# Shaping a minibinder for a plasmid maintenance killer protein

The target, the plasmid maintenance system killer protein from Methylosinus: MIESFKSKALKRYWTKGDETGVRADWRKKVRIILSRLDVVRVPEEMNTPGLGFHQLKGDQASRYAVSVSRNWRITFGWKGENAADVDMEDYHGE

The starting design, a 64-residue minibinder with three helices: MKEFEETKELNVLMLDMLQEFSKQTDLSQEEMDKIFDETMIEIPSDDDEEFFSAFFKRLIKAAQ

The target's site has a helical part, where basic Lys28, Lys29, Arg31 and Arg36 mix with Tyr13, Trp14, Ile32, Ser35 and Val39, and a loop part that includes Asn47, Thr48, Pro49, Gly50 and Leu51.

All structures and outcomes here are computed rather than measured, with each change judged by how a structure prediction model scores the interface. Every step alters the baseline, the best binder design so far.

## Step 1: T7F

With T7F in helix 1, predicted binding is unchanged, and the baseline stays. Threonine and phenylalanine both rest against the target's Arg31, so the much larger ring finds no new partner.

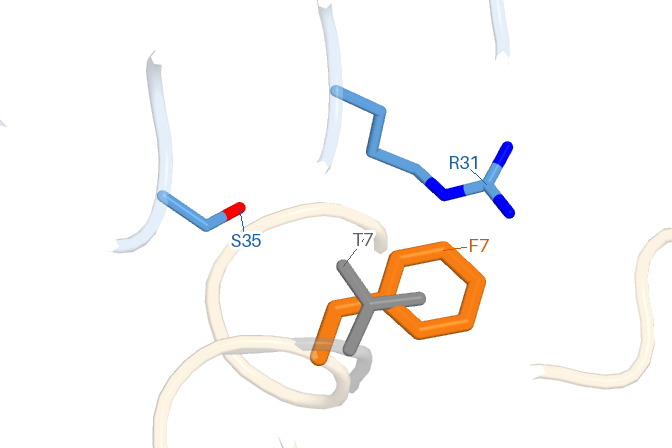
T7F, with the old side chain in gray, the new one in orange, and target residues Arg31 and Ser35 in blue. Only one of the repeated predictions is pictured each time, with dashes for its possible hydrogen bonds; some don't hold up in repeat predictions, and the text doesn't count them.

## Step 2: K8R

K8R, also in helix 1, scores about level with the baseline and is not kept. Arginine preserves the positive charge, the salt bridge to the target's Asp38 and the contact with its Val39. Losing the packing against target Ser35 has no evident cost.

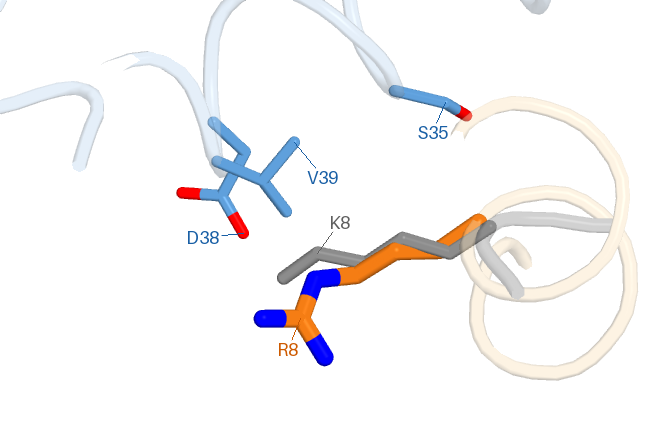
K8R beside target residues Ser35, Asp38 and Val39.

## Step 3: F51L

The helix 3 change F51L leaves the design about as likely to bind, by the model, so Phe51 remains. Its ring touches the target's Lys28 and Ile32, whereas leucine reaches only Lys28. The binder's Phe36 picks up a contact with Ile32, which may compensate.

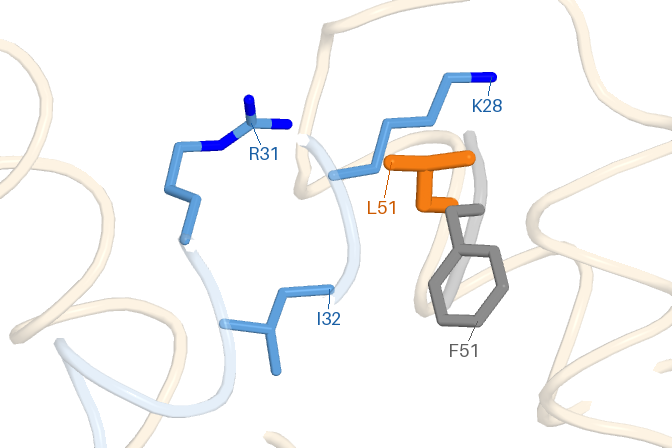
F51L with the target's Lys28, Arg31 and Ile32.

## Step 4: K8T

K8T makes no clear difference to predicted binding and is set aside. The short, neutral threonine gives up the target's Asp38 and Val39 and forms a hydrogen bond to its Ser35. Together with step 2, this suggests that the salt bridge is dispensable, as such pairs often are when water competes for the charges.

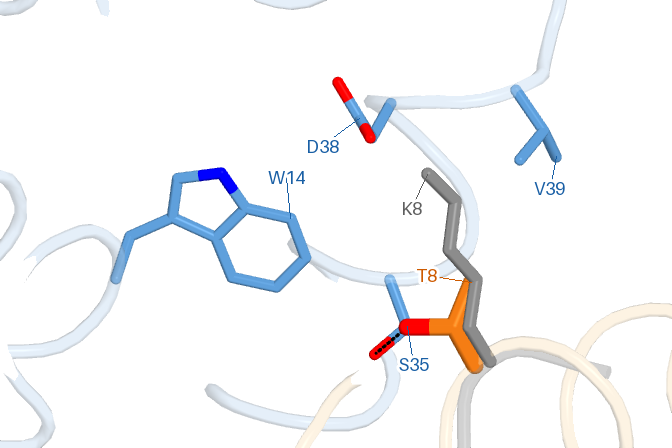
K8T among target residues Trp14, Ser35, Asp38 and Val39.

## Step 5: F4Y

F4Y, early in helix 1, is expected to give neither a stronger nor a weaker binder, and is dropped. Tyrosine still lies against the target's Trp14 and Arg31 but loses Tyr13. Either aromatic ring appears to suit this patch.

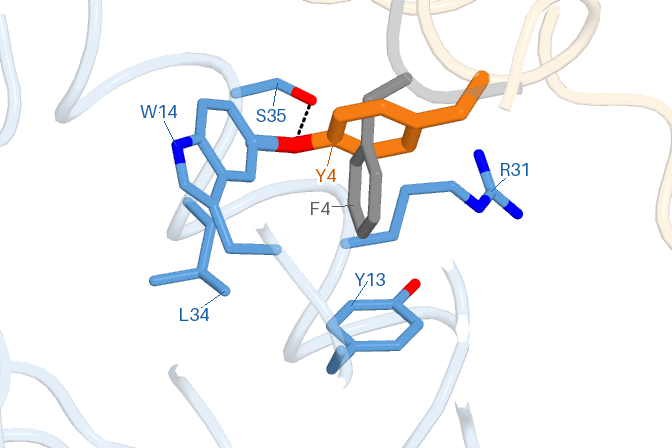
F4Y with target residues including Tyr13, Trp14 and Arg31.

## Step 6: D33T

Predicted binding holds steady with D33T in helix 2, leaving the baseline as it is. The binder's Asp33 hydrogen-bonds to the target backbone at Gly50 and Gly52. Threonine keeps the Gly52 bond and still touches Gly50, so a negative charge seems unnecessary here.

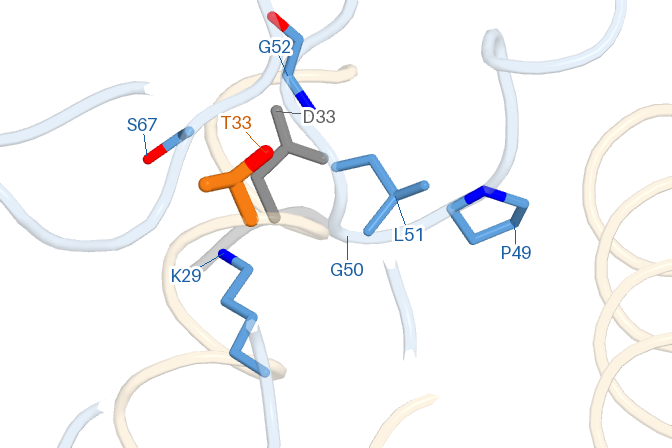
D33T beside target residues Pro49, Gly50, Leu51 and Gly52.

## Step 7: S22Q

S22Q in helix 1 is roughly equal by the score and is not adopted. Both side chains only graze the target's Pro49. Elsewhere, among other shifts, target Arg36 trades its salt bridge with binder Asp16 for a hydrogen bond with binder Asn11.

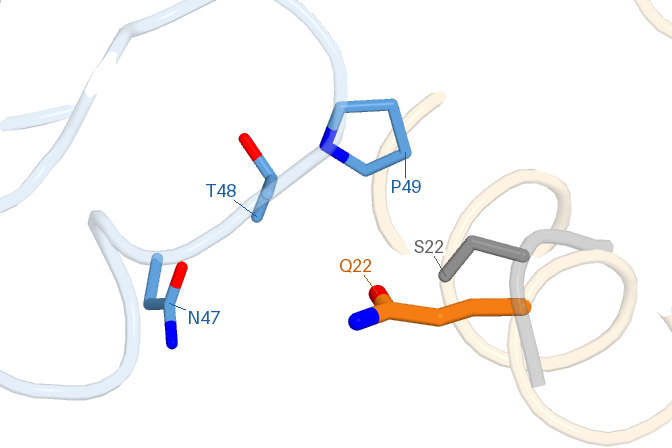
S22Q near the target's Asn47, Thr48 and Pro49.

## Step 8: T7S and D33S

Together, T7S and D33S are predicted to boost binding, and both enter the baseline. In helix 1, Ser7 keeps the contact with target Arg31 and adds a hydrogen bond to target Ser35. In helix 2, Ser33 keeps the bond to the target's Gly50 backbone, loses the one to Gly52 and settles against Pro49.

Small hydroxyl side chains may fit these spots well, but neither change is tested alone, so neither can take the credit. Target Arg36 also switches partners as in step 7, where that shift comes with no gain.

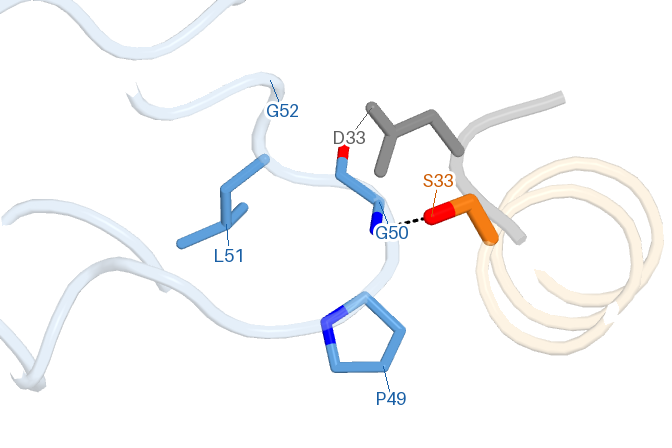
D33S with target residues Pro49, Gly50, Leu51 and Gly52.

## Step 9: Q29F

The design with Q29F in helix 2 is expected to be a stronger binder and becomes the baseline. Glutamine only brushes the target's Asn47 and Pro49, while phenylalanine lies across Asn47, Thr48 and Pro49. The gain probably comes from covering this loop with a broad nonpolar surface, and aromatic rings pair well with proline.

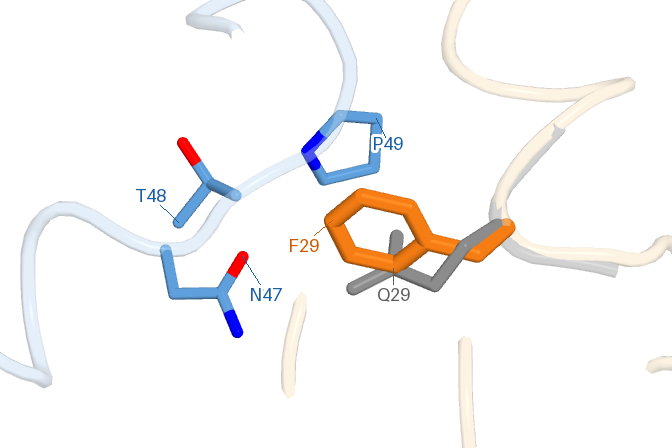
Q29F at target residues Asn47, Thr48 and Pro49.

## Step 10: M32H

M32H, a turn further along helix 2, is predicted to diminish binding and is rejected. Both residues touch the target's Pro49, so the contacts alone do not explain the drop. A rigid, polar imidazole may suit the proline less well than flexible, nonpolar methionine.

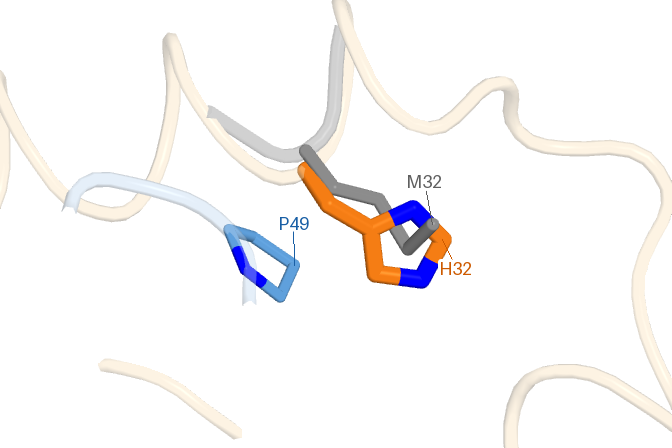
M32H next to the target's Pro49.

## Step 11: F29M

F29M leaves predicted binding about the same, so the baseline keeps Phe29. Methionine covers the same target residues, Asn47, Thr48 and Pro49. This refines step 9: the position seems to reward nonpolar bulk, whether aromatic or not.

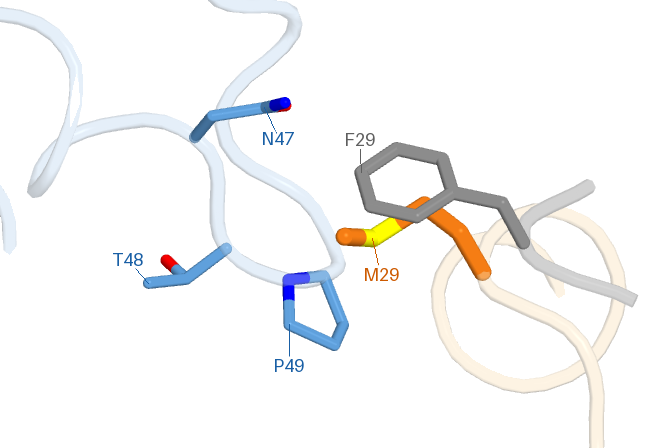
F29M against target residues Asn47, Thr48 and Pro49.

## Step 12: N11F and M40D

Combining N11F in helix 1 with M40D in helix 2 makes the design far less likely to bind, by the model, and both are discarded. In the baseline, Asn11 hydrogen-bonds to target Arg36, and Met40 lies against target Lys28 and Lys29.

The model cannot place the variant reliably, so its contacts are unknown. Phenylalanine cannot make that side-chain hydrogen bond, and aspartate lacks methionine's nonpolar reach. Either change, or both, could be responsible.

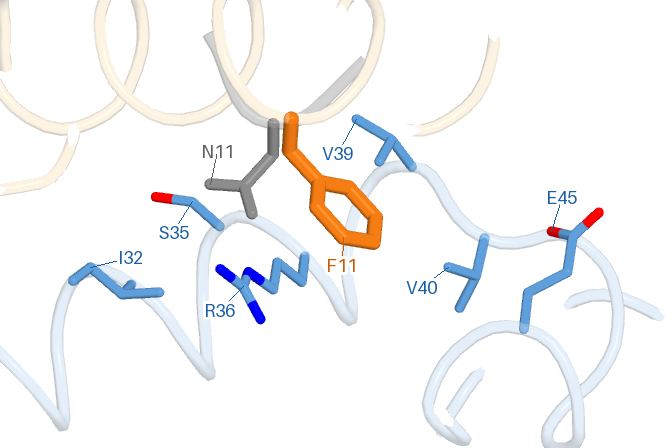
N11F with target residues including Ile32, Ser35, Arg36 and Val39.

## Step 13: F36E

Predicted binding is sharply reduced by F36E in helix 2, and Phe36 stays. In the baseline, its ring covers the target's Pro49, Gly50 and Leu51. With glutamate, no dependable arrangement of the complex emerges. A likely reason is that the change removes hydrophobic packing and puts a charge where shedding water is costly.

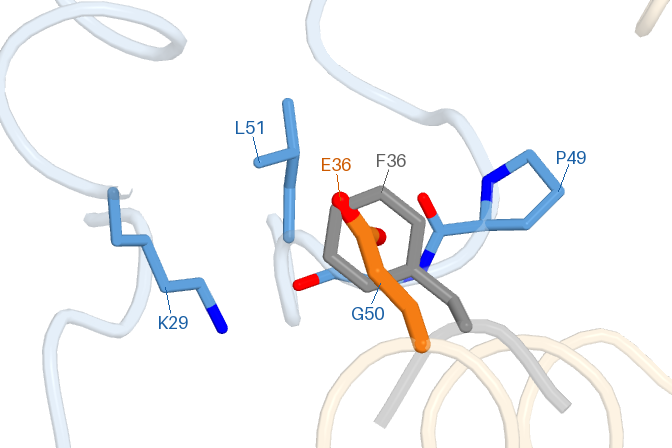
F36E with the target's Lys29, Pro49, Gly50 and Leu51.

## Step 14: D46E

D46E, in the loop before helix 3, has little effect on predicted binding and is not retained. Both acids form a salt bridge and a backbone hydrogen bond with target Arg31. The extra methylene is apparently easy to accommodate.

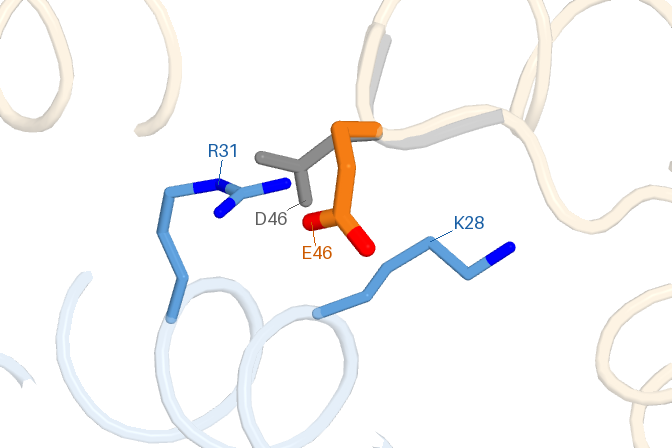
D46E near target residues Lys28 and Arg31.

## Step 15: M40S

M40S is expected to give a far weaker binder, so the baseline keeps Met40. The variant cannot be positioned with confidence, but serine is probably too short and polar to replace methionine against the target's Lys28 and Lys29. Lysines have long hydrocarbon stems that offer packing surface despite their charged tips.

Losing Met40 could therefore account for step 12 as well, although the effect of N11F remains unknown.

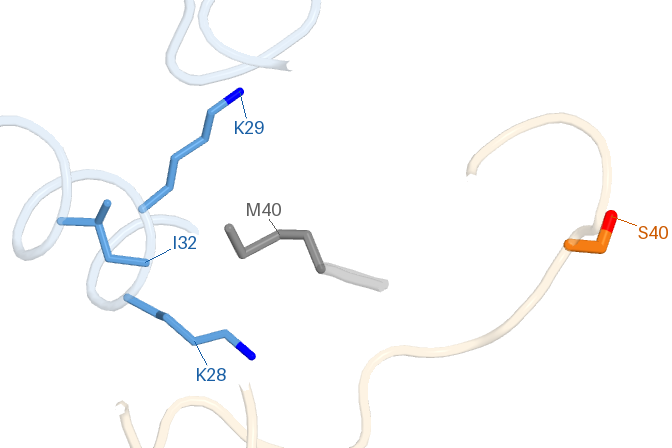
M40S laid onto the earlier design's pose, with target residues Lys28, Lys29 and Ile32.

## Step 16: Q19V

Q19V in helix 1 is superior by the score and is carried forward. Gln19 has no consistent target contact in the baseline, and valine only skims the target's Arg36 and Thr48, so direct contacts explain little.

Elsewhere, the binder's Lys8, Asn11 and Val12 gain packing on target Trp14, Ile32 and Ser35, respectively, while binder Met1 and Ser7 lose contacts. Valine may help indirectly by letting helix 1 sit differently.

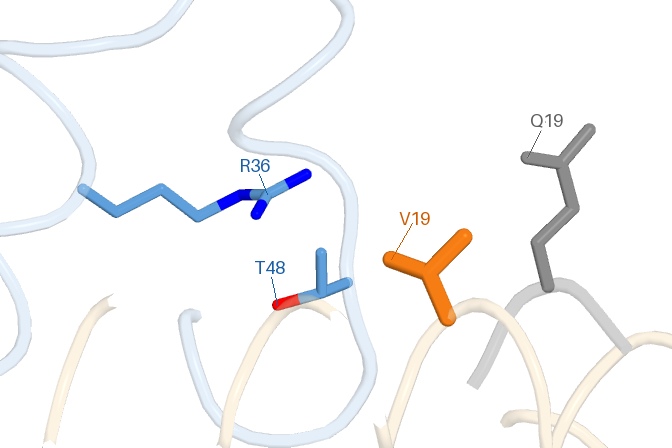
Q19V beside the target's Arg36 and Thr48.

## The resulting design

The best design carries T7S, Q19V, Q29F and D33S. Its interface is modelled with confidence, and it is expected to be a much stronger binder than the start.

Its sequence: MKEFEESKELNVLMLDMLVEFSKQTDLSFEEMSKIFDETMIEIPSDDDEEFFSAFFKRLIKAAQ

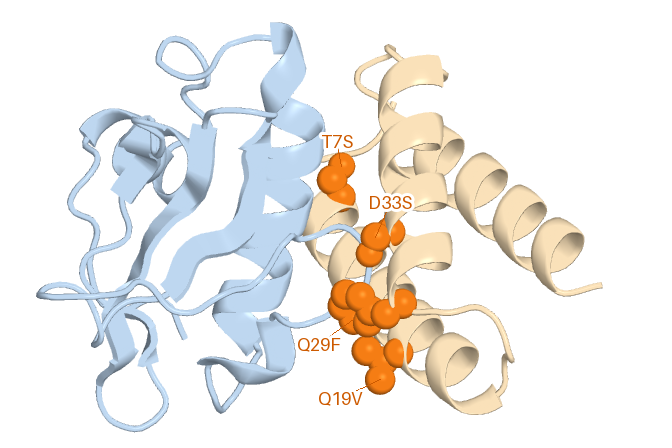
The final complex, with the target in pale blue, the binder in pale orange, and side chains that differ from the start as orange spheres.

## What this target wants from a binder

The predictions favor a large nonpolar face on binder helix 2: phenylalanine or methionine at position 29 and methionine at 32 around target Pro49, phenylalanine at 36 by target Gly50, and methionine at 40 against target Lys28 and Lys29. They also favor valine over glutamine at 19, and serines at 7 and 33 as a pair.

In the final model, binder Asn11, Leu15, Phe51 and Phe52 surround target Ile32. Acidic side chains meet the target's arginines, with Asp16 at Arg36 and both Asp46 and Asp48 at Arg31, though most of these positions are not probed individually. The substitutions tried at binder positions 4, 8, 22, 46 and 51 make little predicted difference.

The predictions argue most strongly against shrinking or charging the nonpolar face, as in M40S and F36E, and against combining N11F with M40D. Histidine at 32 is also best avoided.